The target is an HTH arsR-type domain-containing protein.

Target sequence (residues named without a prefix): MGCRPSMGSSMQPITPLWEAAEATSVKLRAYAQRQRLMILINLLHGELSVHQLDDATHIGQPALSQQLAMLRSAQLVDSRREAKHVIYSLANDEVRNCVKQIETMFFTA

Starting antibody Fv (heavy chain H: and light chain L:, each numbered sequentially): VH: EVQLLESGGGLVQPGGSLRLSCAASGLTFSKYMTTWVRQAPGKGLEWVSGISSRSGDTYYADSVKGRFTISRDNSKNTLYLQMNSLRAEDTAVYYCAKALYAQSPLDYWGQGTLVTVSS VL: DIQMTQSPSSLSASVGDRVTITCRSSQGGKNSLAWYQQKPEKAPQSLIYAGDILQSGVPSRFSGSGSGTDFTLTISNLQPEDFATYYCQQSKNGLRTFGGGTKVEIK

Predicted starting complex, target first:
């Protein structure tokens, strides 16, 4: 249940294993960047507006918008408009479980 | 080592004012969401107010809006709570606390300072 | 303000028991839902965050569960040091609200 895609128990024969590993590698690279990890860890603790994310991460613009766009494109976050704010959240439980595992396994400080 | 130390509590009459302070060591307040939480004698916890890390946006429980003002002096690394128009129901131990991330749990708490509002 | 209902307000249990504390939150969801333990005359300590993630150093006999509006703290194999008051806490949009607390007492 950790960081793996939810594809079911009979994912592939040996050749499909190579393809699944490549697809998984692309997805994992979307997580593996300092600013994106900072965004994802903050969203593990609840949804935030763009302003709140900037406040918490100190990333600044335009870099914050660029990282959020990359996270949206990788389907790691969703956004919605709530009144005059855009609110970001982790895309689904699969992503939440992956971020949770990253935090518990690697964020030791 | 992180330590939070509240001061400024005491006895005050209804309608009076009091300012609480929370001095921090081992951390820089402006990097964290910081809050005041109170607990009336024999009662549960009540969140009172918070201030965001960098932007300084302020937030208040409905029970204190218009009467209490949270602020932070970054040069002194100190969090304040200005309490005006005090009522008997404001009697409580007041804690300062901080969260690591914007909506994460309050992971460091001070020891508290007692405010008593009575005639 | 976020509306929080925590139950029961108190319970009596013996060492070794399994106890369950529930929290209902009007908004905010699982990711900003936390549980705290408070012993007499002490400040609270964080136990669980994001609904089900244990804080470092918290024994595995503590667990959190739930989603949407309904959340549960479970203590299995209750130990003498677990007799304390427990609070849930929800956050949204800069606001925080504690549940009313549950005092767990020795029977």
């Amino acid at each position: 249940m950790g960081c793996r895609p939810s594809m079911g128990s009979s994912m592939q024969p040996i050749t499909p294993l190579w393809e699944a590993a490549e697809a998984t590698s692309v997805k994992l690279r979307a997580y593996a960047q300092r600013q994106r990890l900072m965004i994802l860890i903050n969203l593990l603790h609840g949804e935030l507006s763009v302003h709140q994310l900037d406040d918490a991460t100190h990333i600044g613009q335009p870099a914050l918008s660029q990282q959020l766009a990359m996270l949206r494109s990788a389907q790691l976050v969703d956004s919605r408009r709530e009144a005059k704010h855009v609110i970001y959240s982790l895309a689904n439980d699969e992503v939440r479980n992956c971020v949770k595992q990253i935090e518990t396994m690697f964020f030791t400080a | 080592e992180v330590q939070l130390l509240e001061s400024g509590g005491g006895l005050v009459q209804p309608g009076g004012s009091l300012r609480l302070s929370c001095a921090a060591s081992g951390l820089t307040f402006s990097k964290y969401m910081t809050t005041w939480v109170r607990q009336a004698p024999g009662k549960g916890l009540e969140w009172v107010s918070g201030i965001s890390s960098r932007s300084g946006d302020t937030y208040y429980a409905d029970s204190v809006k218009g009467r209490f003002t949270i602020s932070r002096d970054n040069s002194k690394n100190t969090l304040y709570l200005q309490m005006n128009s005090l009522r008997a129901e404001d009697t409580a131990v007041y804690y300062c606390a901080k969260a690591l991330y914007a909506q994460s749990p309050l992971d460091y708490w001070g020891q508290g300072t007692l405010v008593t509002v009575s005639s | 303000d976020i509306q929080m209902t925590q139950s029961p307000s108190s319970l009596s249990a013996s060492v070794g028991d399994r106890v369950t504390i529930t929290c209902r939150s009007s908004q905010g969801g699982k990711n900003s839902l936390a549980w705290y333990q408070q012993k007499p005359e002490k400040a609270p300590q964080s136990l669980i965050y994001a609904g089900d993630i244990l804080q470092s150093g918290v024994p595995s006999r503590f667990s959190g569960s739930g989603s949407g509006t309904d959340f549960t703290l479970t203590i299995s194999n209750l130990q003498p040091e677990d007799f304390a008051t427990y609070y849930c806490q929800q956050s949204k949009n800069g606001l925080r609200t504690f549940g009313g607390g549950t005092k767990v007492e020795i029977k």

Every structure and outcome here is a computed prediction, and none comes from an experiment.

## Mutant 1

Problem: Does L:S32->D improve complementarity with the target?

Solution: No, predicted binding worsens greatly. The serine in CDR-L1 only grazes H45 and G46, and the mutant cannot be placed reliably. A charge may be costly so close to the target's surface.

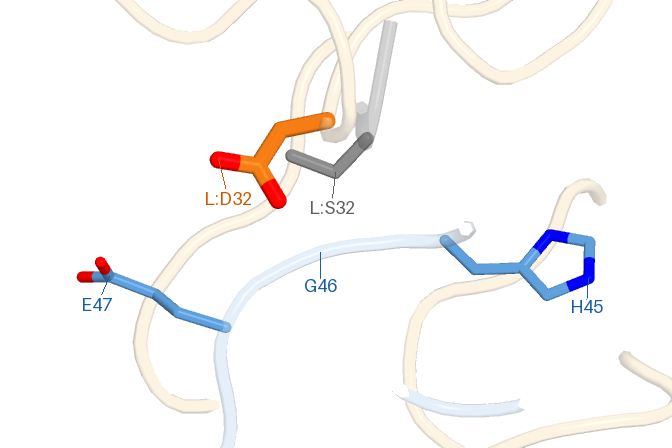
L:S32->D near H45, G46 and E47, with the old side chain gray, the new one orange and target residues blue. In every panel, a dashed line is a polar contact in that particular model; the text follows the consensus of the predictions, so the two can differ.

## Mutant 2

Problem: Is L:N31->G likely to strengthen binding?

Solution: No, it is predicted to weaken it. This CDR-L1 asparagine rests against L44 and H45 and hydrogen-bonds to R96. The mutant's pose is uncertain, but removing the side chain plausibly costs those contacts in this design.

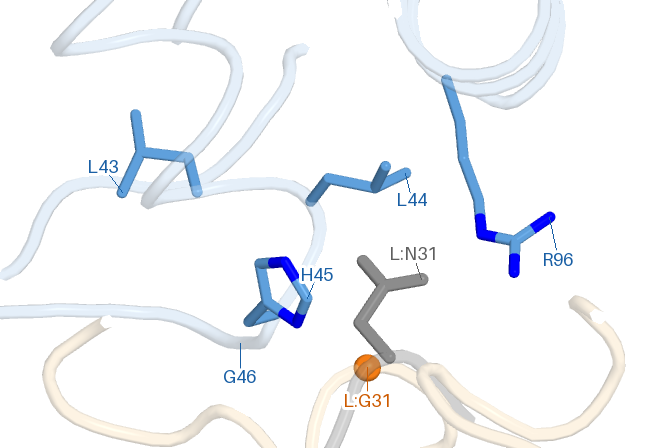
L:N31->G beside L44, H45 and R96.

## Mutant 3

Problem: In your view, does H:D57->S make the binder stick better?

Solution: No, it makes predicted binding worse. The CDR-H2 aspartate hydrogen-bonds to H51. Serine may be too short to reach, though there is no dependable pose to confirm this.

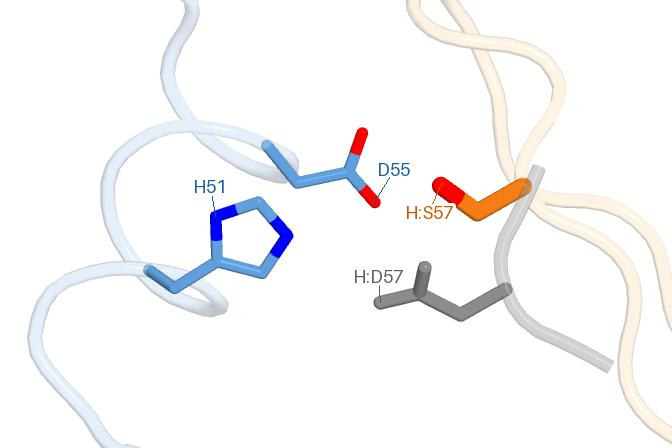
H:D57->S with H51 and D55.

## Mutant 4

Problem: Does L:S32->Q help or hurt?

Solution: It hurts predicted binding. Serine's light touch on H45 and G46 gives way to an uncertain pose. Glutamine is neutral, so charge cannot be the only difficulty here, and size may matter too.

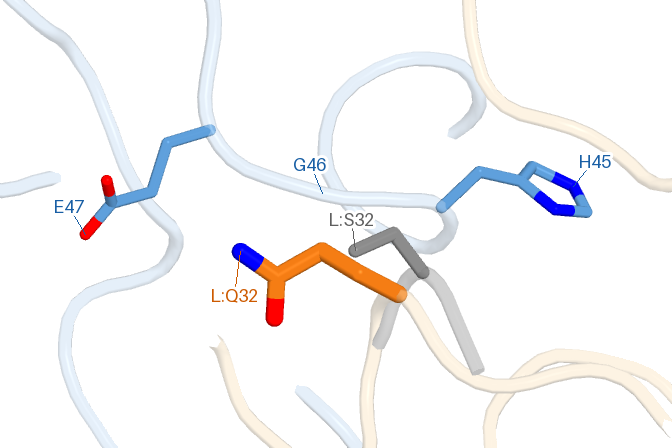
L:S32->Q near H45, G46 and E47.

## Mutant 5

Problem: If H:Y101->D were the only change, would binding remain the same?

Solution: No, it is predicted to fall sharply. The CDR-H3 tyrosine lies against I41, N42 and H45 on a target helix. A small, charged aspartate probably cannot replace that broad ring, and the mutant finds no convincing pose.

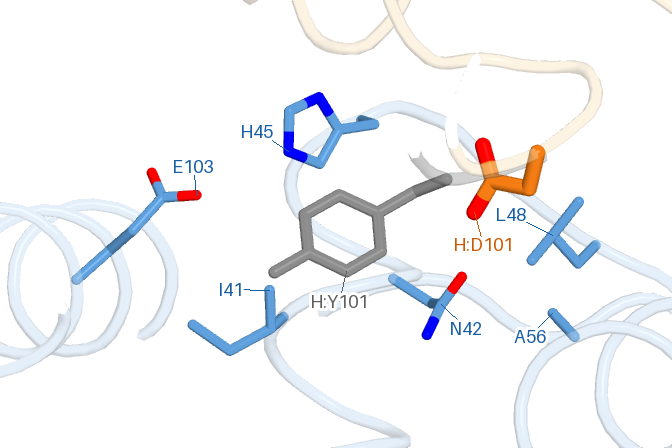
H:Y101->D laid onto the earlier pose, with I41, N42 and H45.

## Mutant 6

Problem: Does H:S52->R improve the fit at the interface?

Solution: No, modelled binding becomes far worse. This CDR-H2 serine just brushes D55. Arginine might seem a natural partner for that acid, but no reliable pose emerges, perhaps because there is too little room.

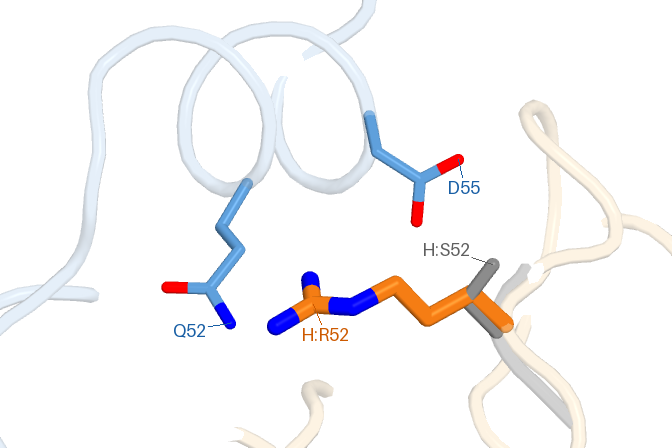
H:S52->R laid onto the earlier pose, with Q52 and D55.

## Mutant 7

Problem: Is L:S32->P likely to strengthen binding?

Solution: Yes, predicted binding improves, and this becomes the best design so far. Proline sits against H45, which serine only grazed, and its compact ring may also steady the loop.

Elsewhere, the H:A102 backbone gains a hydrogen bond to N42, and L:K30 trades an unfavorable approach to the positive R96 for a salt bridge with D78 and contact with S89. These gains apparently outweigh losing the L:N31 bond to R96 and the H:Y101 contact with N42.

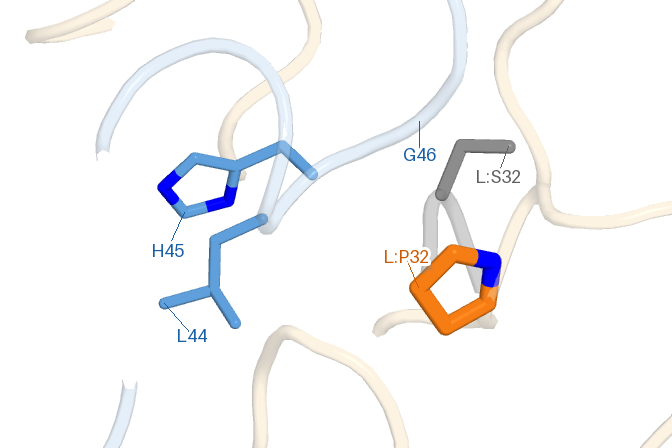
L:S32->P beside L44, H45 and G46.

## Mutant 8

Problem: With L:P32 in place, would you expect L:N31->G to make the binder stick better?

Solution: No, predicted binding is much worse. The asparagine now only skims G46 and E47, so its contacts do not explain the drop, and the mutant's placement is unclear. Glycine next to proline may change the loop's shape.

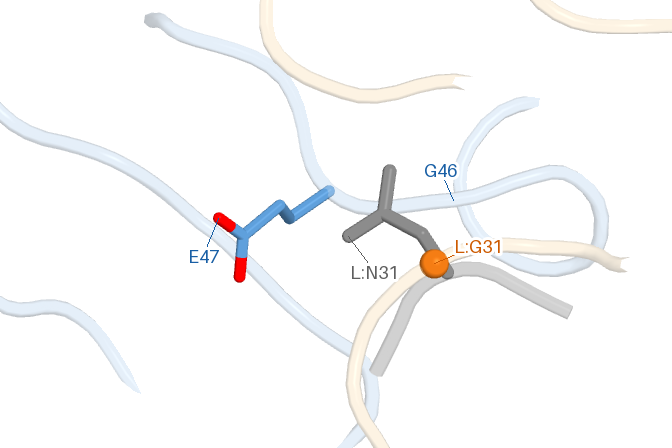
L:N31->G near G46 and E47.

## Mutant 9

Problem: Does H:S55->Y help or hurt?

Solution: It helps predicted binding greatly and is carried forward with L:P32. The CDR-H2 serine engaged only D55. Tyrosine keeps the backbone hydrogen bond to D55, spreads across H51, D54 and D55, and adds a hydrogen bond to D54. That wider coverage probably drives the gain.

H:S53 also swaps two bonds to D55 for one to H58, and H:Y101 regains N42. Against this, H:D57 approaches the like-charged D55 and L:K30 loses its salt bridge.

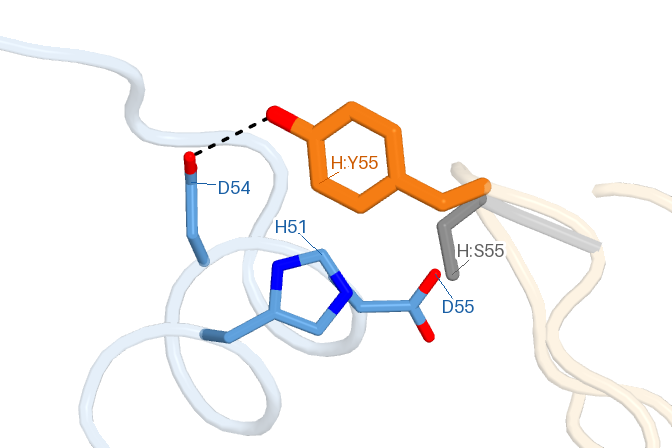
H:S55->Y with H51, D54 and D55.

## Mutant 10

Problem: If H:S104->Y + L:A50->W + L:G94->Q were the only differences from the best design so far, would binding remain the same?

Solution: No, it is predicted to drop steeply. H:Y104 adds I41 to serine's contact with H45. L:W50 covers L44, H45, R96 and K100, where alanine only brushed L44, while L:Q94 stays marginal.

However, H:Y101 loses H45, and H:A102 loses N42 and L48. The added bulk may displace CDR-H3, though no single mutation can be blamed.

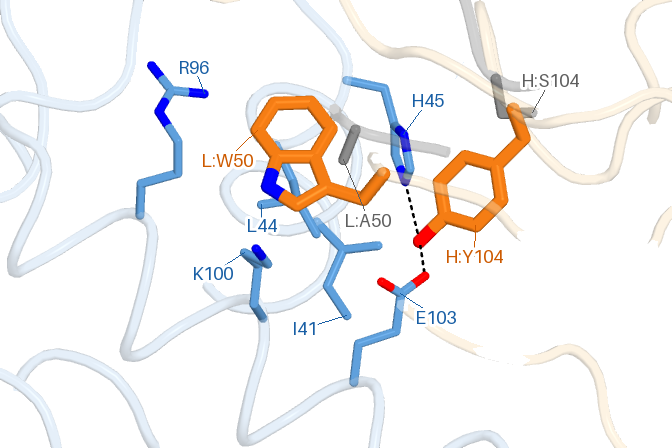
L:A50->W + H:S104->Y with I41, L44, H45, R96 and K100.

## Mutant 11

Problem: Does H:R54->H + L:P32->T + L:I53->R improve complementarity?

Solution: No, computed binding worsens greatly. H:R54 formed a salt bridge with D54 and leaned on D55 and H58, L:P32 met H45, and L:I53 met K100. Losing the bridge and putting arginine beside a lysine could both hurt, but the pose is unreliable and the effects cannot be separated.

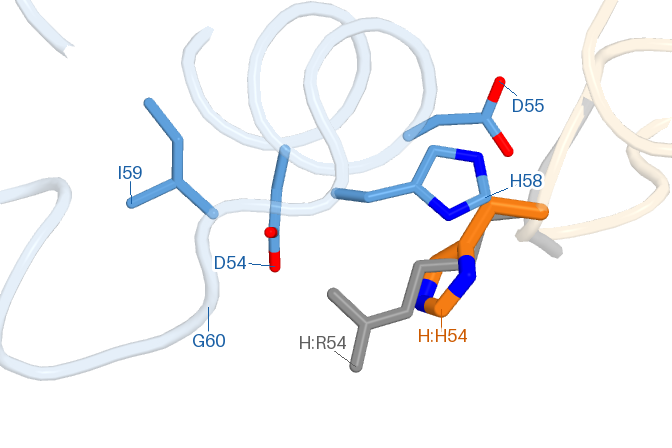
H:R54->H laid onto the earlier pose, with D54, D55 and H58.

## Mutant 12

Problem: Is H:S53->H + H:Y59->H + H:Y101->F likely to strengthen binding?

Solution: No, it is expected to weaken it. H:H53 settles against D55 and A56 but lacks serine's hydrogen bond to H58. H:H59 loses a faint contact with Q52, and H:F101 keeps I41 and N42 but releases H45. Any of these losses could contribute.

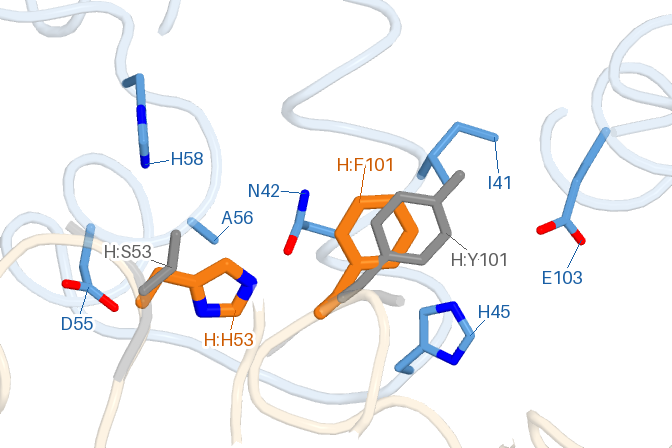
H:Y101->F + H:S53->H with I41, N42, H45, D55 and H58.

## Mutant 13

Problem: What is your view: does H:Y55->K + H:Y101->L + L:P32->T make the binder stick better?

Solution: No, it makes predicted binding far worse. The tyrosines covered separate patches, around D55 and I41, and the proline rested on H45. No trustworthy pose remains, possibly because both patches lose their aromatic partners at once.

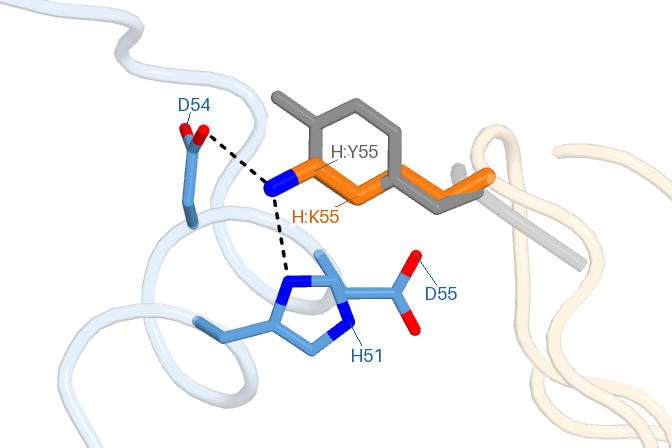
H:Y55->K with H51, D54 and D55.

## Mutant 14

Problem: Does L:I53->E help or hurt?

Solution: It hurts, according to the prediction. Glutamate keeps this CDR-L2 isoleucine's contact with K100 and adds a salt bridge to it, so the contacts do not explain the loss. Perhaps stripping water from the acid costs more than the bridge returns.

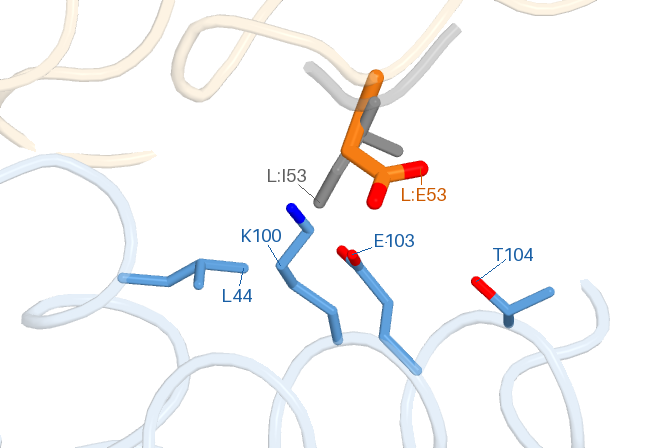
L:I53->E near L44, K100 and E103.

## Mutant 15

Problem: If L:N31->G + L:P32->S + L:Y49->R were the only changes, would binding remain the same?

Solution: No, it is predicted to increase, and all three are carried forward. The framework residue L:Y49 lay against H45 and E103 and hydrogen-bonded to E103. Arginine instead hydrogen-bonds to H45 and forms a salt bridge with E103. H:Y101 also gains a bond to E103, and H:R54 a backbone bond to D55.

L:G31 and L:S32 only graze the target, where their predecessors rested on G46 and H45. Since L:N31->G lost twice alone, arginine is a plausible source of the gain, but no mutant isolates it.

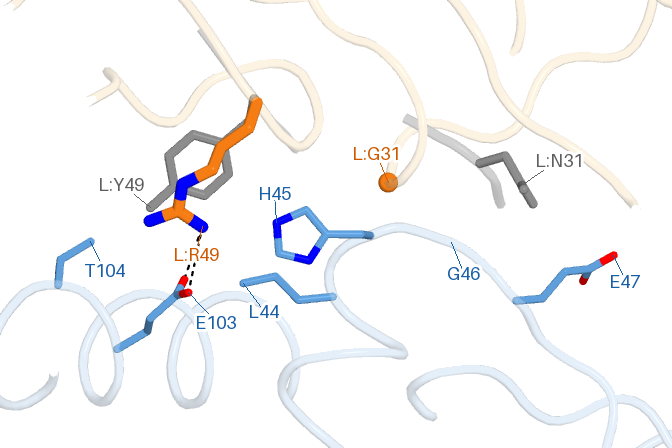
L:Y49->R + L:N31->G with L44, H45, G46 and E103.

## Mutant 16

Problem: Does H:S52->H improve complementarity with the target?

Solution: No, predicted binding worsens sharply. The serine now hydrogen-bonds to D55, and the histidine mutant cannot be placed with confidence. Together with the earlier arginine result, this suggests a site that needs a small side chain.

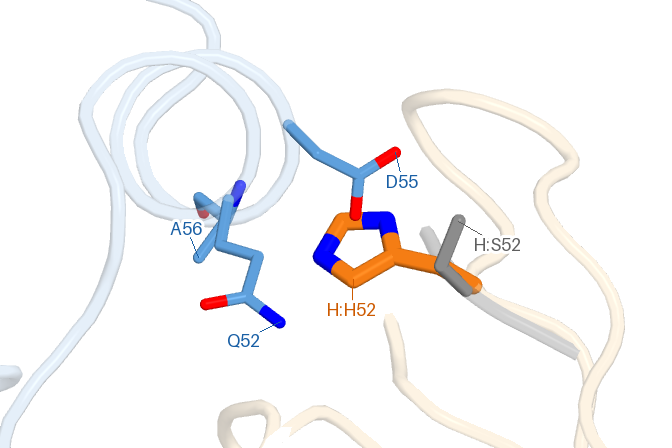
H:S52->H laid onto the earlier pose, with Q52, D55 and A56.

## Mutant 17

Problem: Is H:R54->S + H:Y101->R + L:A50->S likely to strengthen binding?

Solution: No, modelled binding weakens. H:S54 still bonds to D55 but gives up the D54 salt bridge and the H58 contact. H:R101 retains only I41, losing N42, H45 and E103. L:S50 adds hydrogen bonds to R96 and the L44 backbone, apparently too little to compensate.

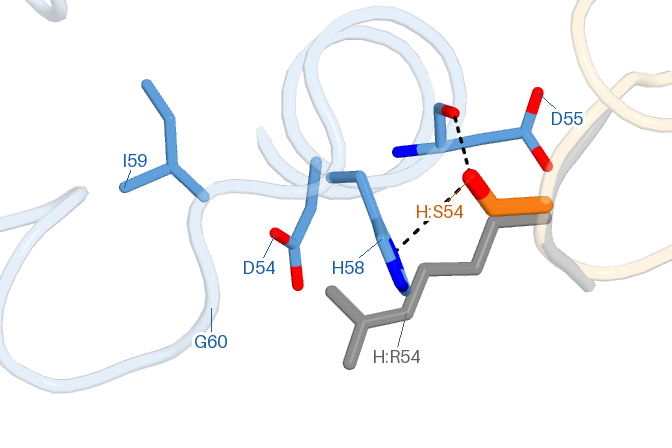
H:R54->S with D54, D55 and H58.

## The final design

Mutant 15 is the best overall, with far better predicted binding than the start. It carries H:S55->Y + L:N31->G + L:Y49->R, with the original L:S32 restored.

Final sequence: VH: EVQLLESGGGLVQPGGSLRLSCAASGLTFSKYMTTWVRQAPGKGLEWVSGISSRYGDTYYADSVKGRFTISRDNSKNTLYLQMNSLRAEDTAVYYCAKALYAQSPLDYWGQGTLVTVSS VL: DIQMTQSPSSLSASVGDRVTITCRSSQGGKGSLAWYQQKPEKAPQSLIRAGDILQSGVPSRFSGSGSGTDFTLTISNLQPEDFATYYCQQSKNGLRTFGGGTKVEIK

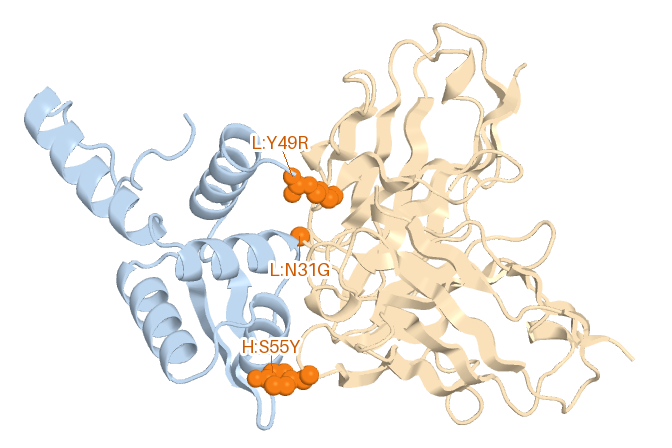
The final complex, with the target pale blue, the binder pale orange and side chains that differ from the start as orange spheres.

The predictions favor a binder that holds three patches. Around H51, D54, D55 and H58, they favor small hydrogen-bonding residues at H:S52 and H:S53, a positive H:R54, an aromatic H:Y55 and an acidic H:D57. Around I41, N42, H45 and L48, they favor the broad ring of H:Y101, supported by H:A102, H:Q103 and H:S104. Along R96, K100 and E103, the final model pairs opposite charges through L:D52 and L:R49, beside a nonpolar L:I53.

They disfavor bulk at H:S52, aspartate or glutamine at L:S32, acids at H:Y101 or L:I53, and glycine at L:N31 as a lone change. Large rings at H:S104 and L:A50 are also suspect, though tried only in combination. An extra contact does not guarantee better predicted binding, so weigh it against what the mutation removes or displaces.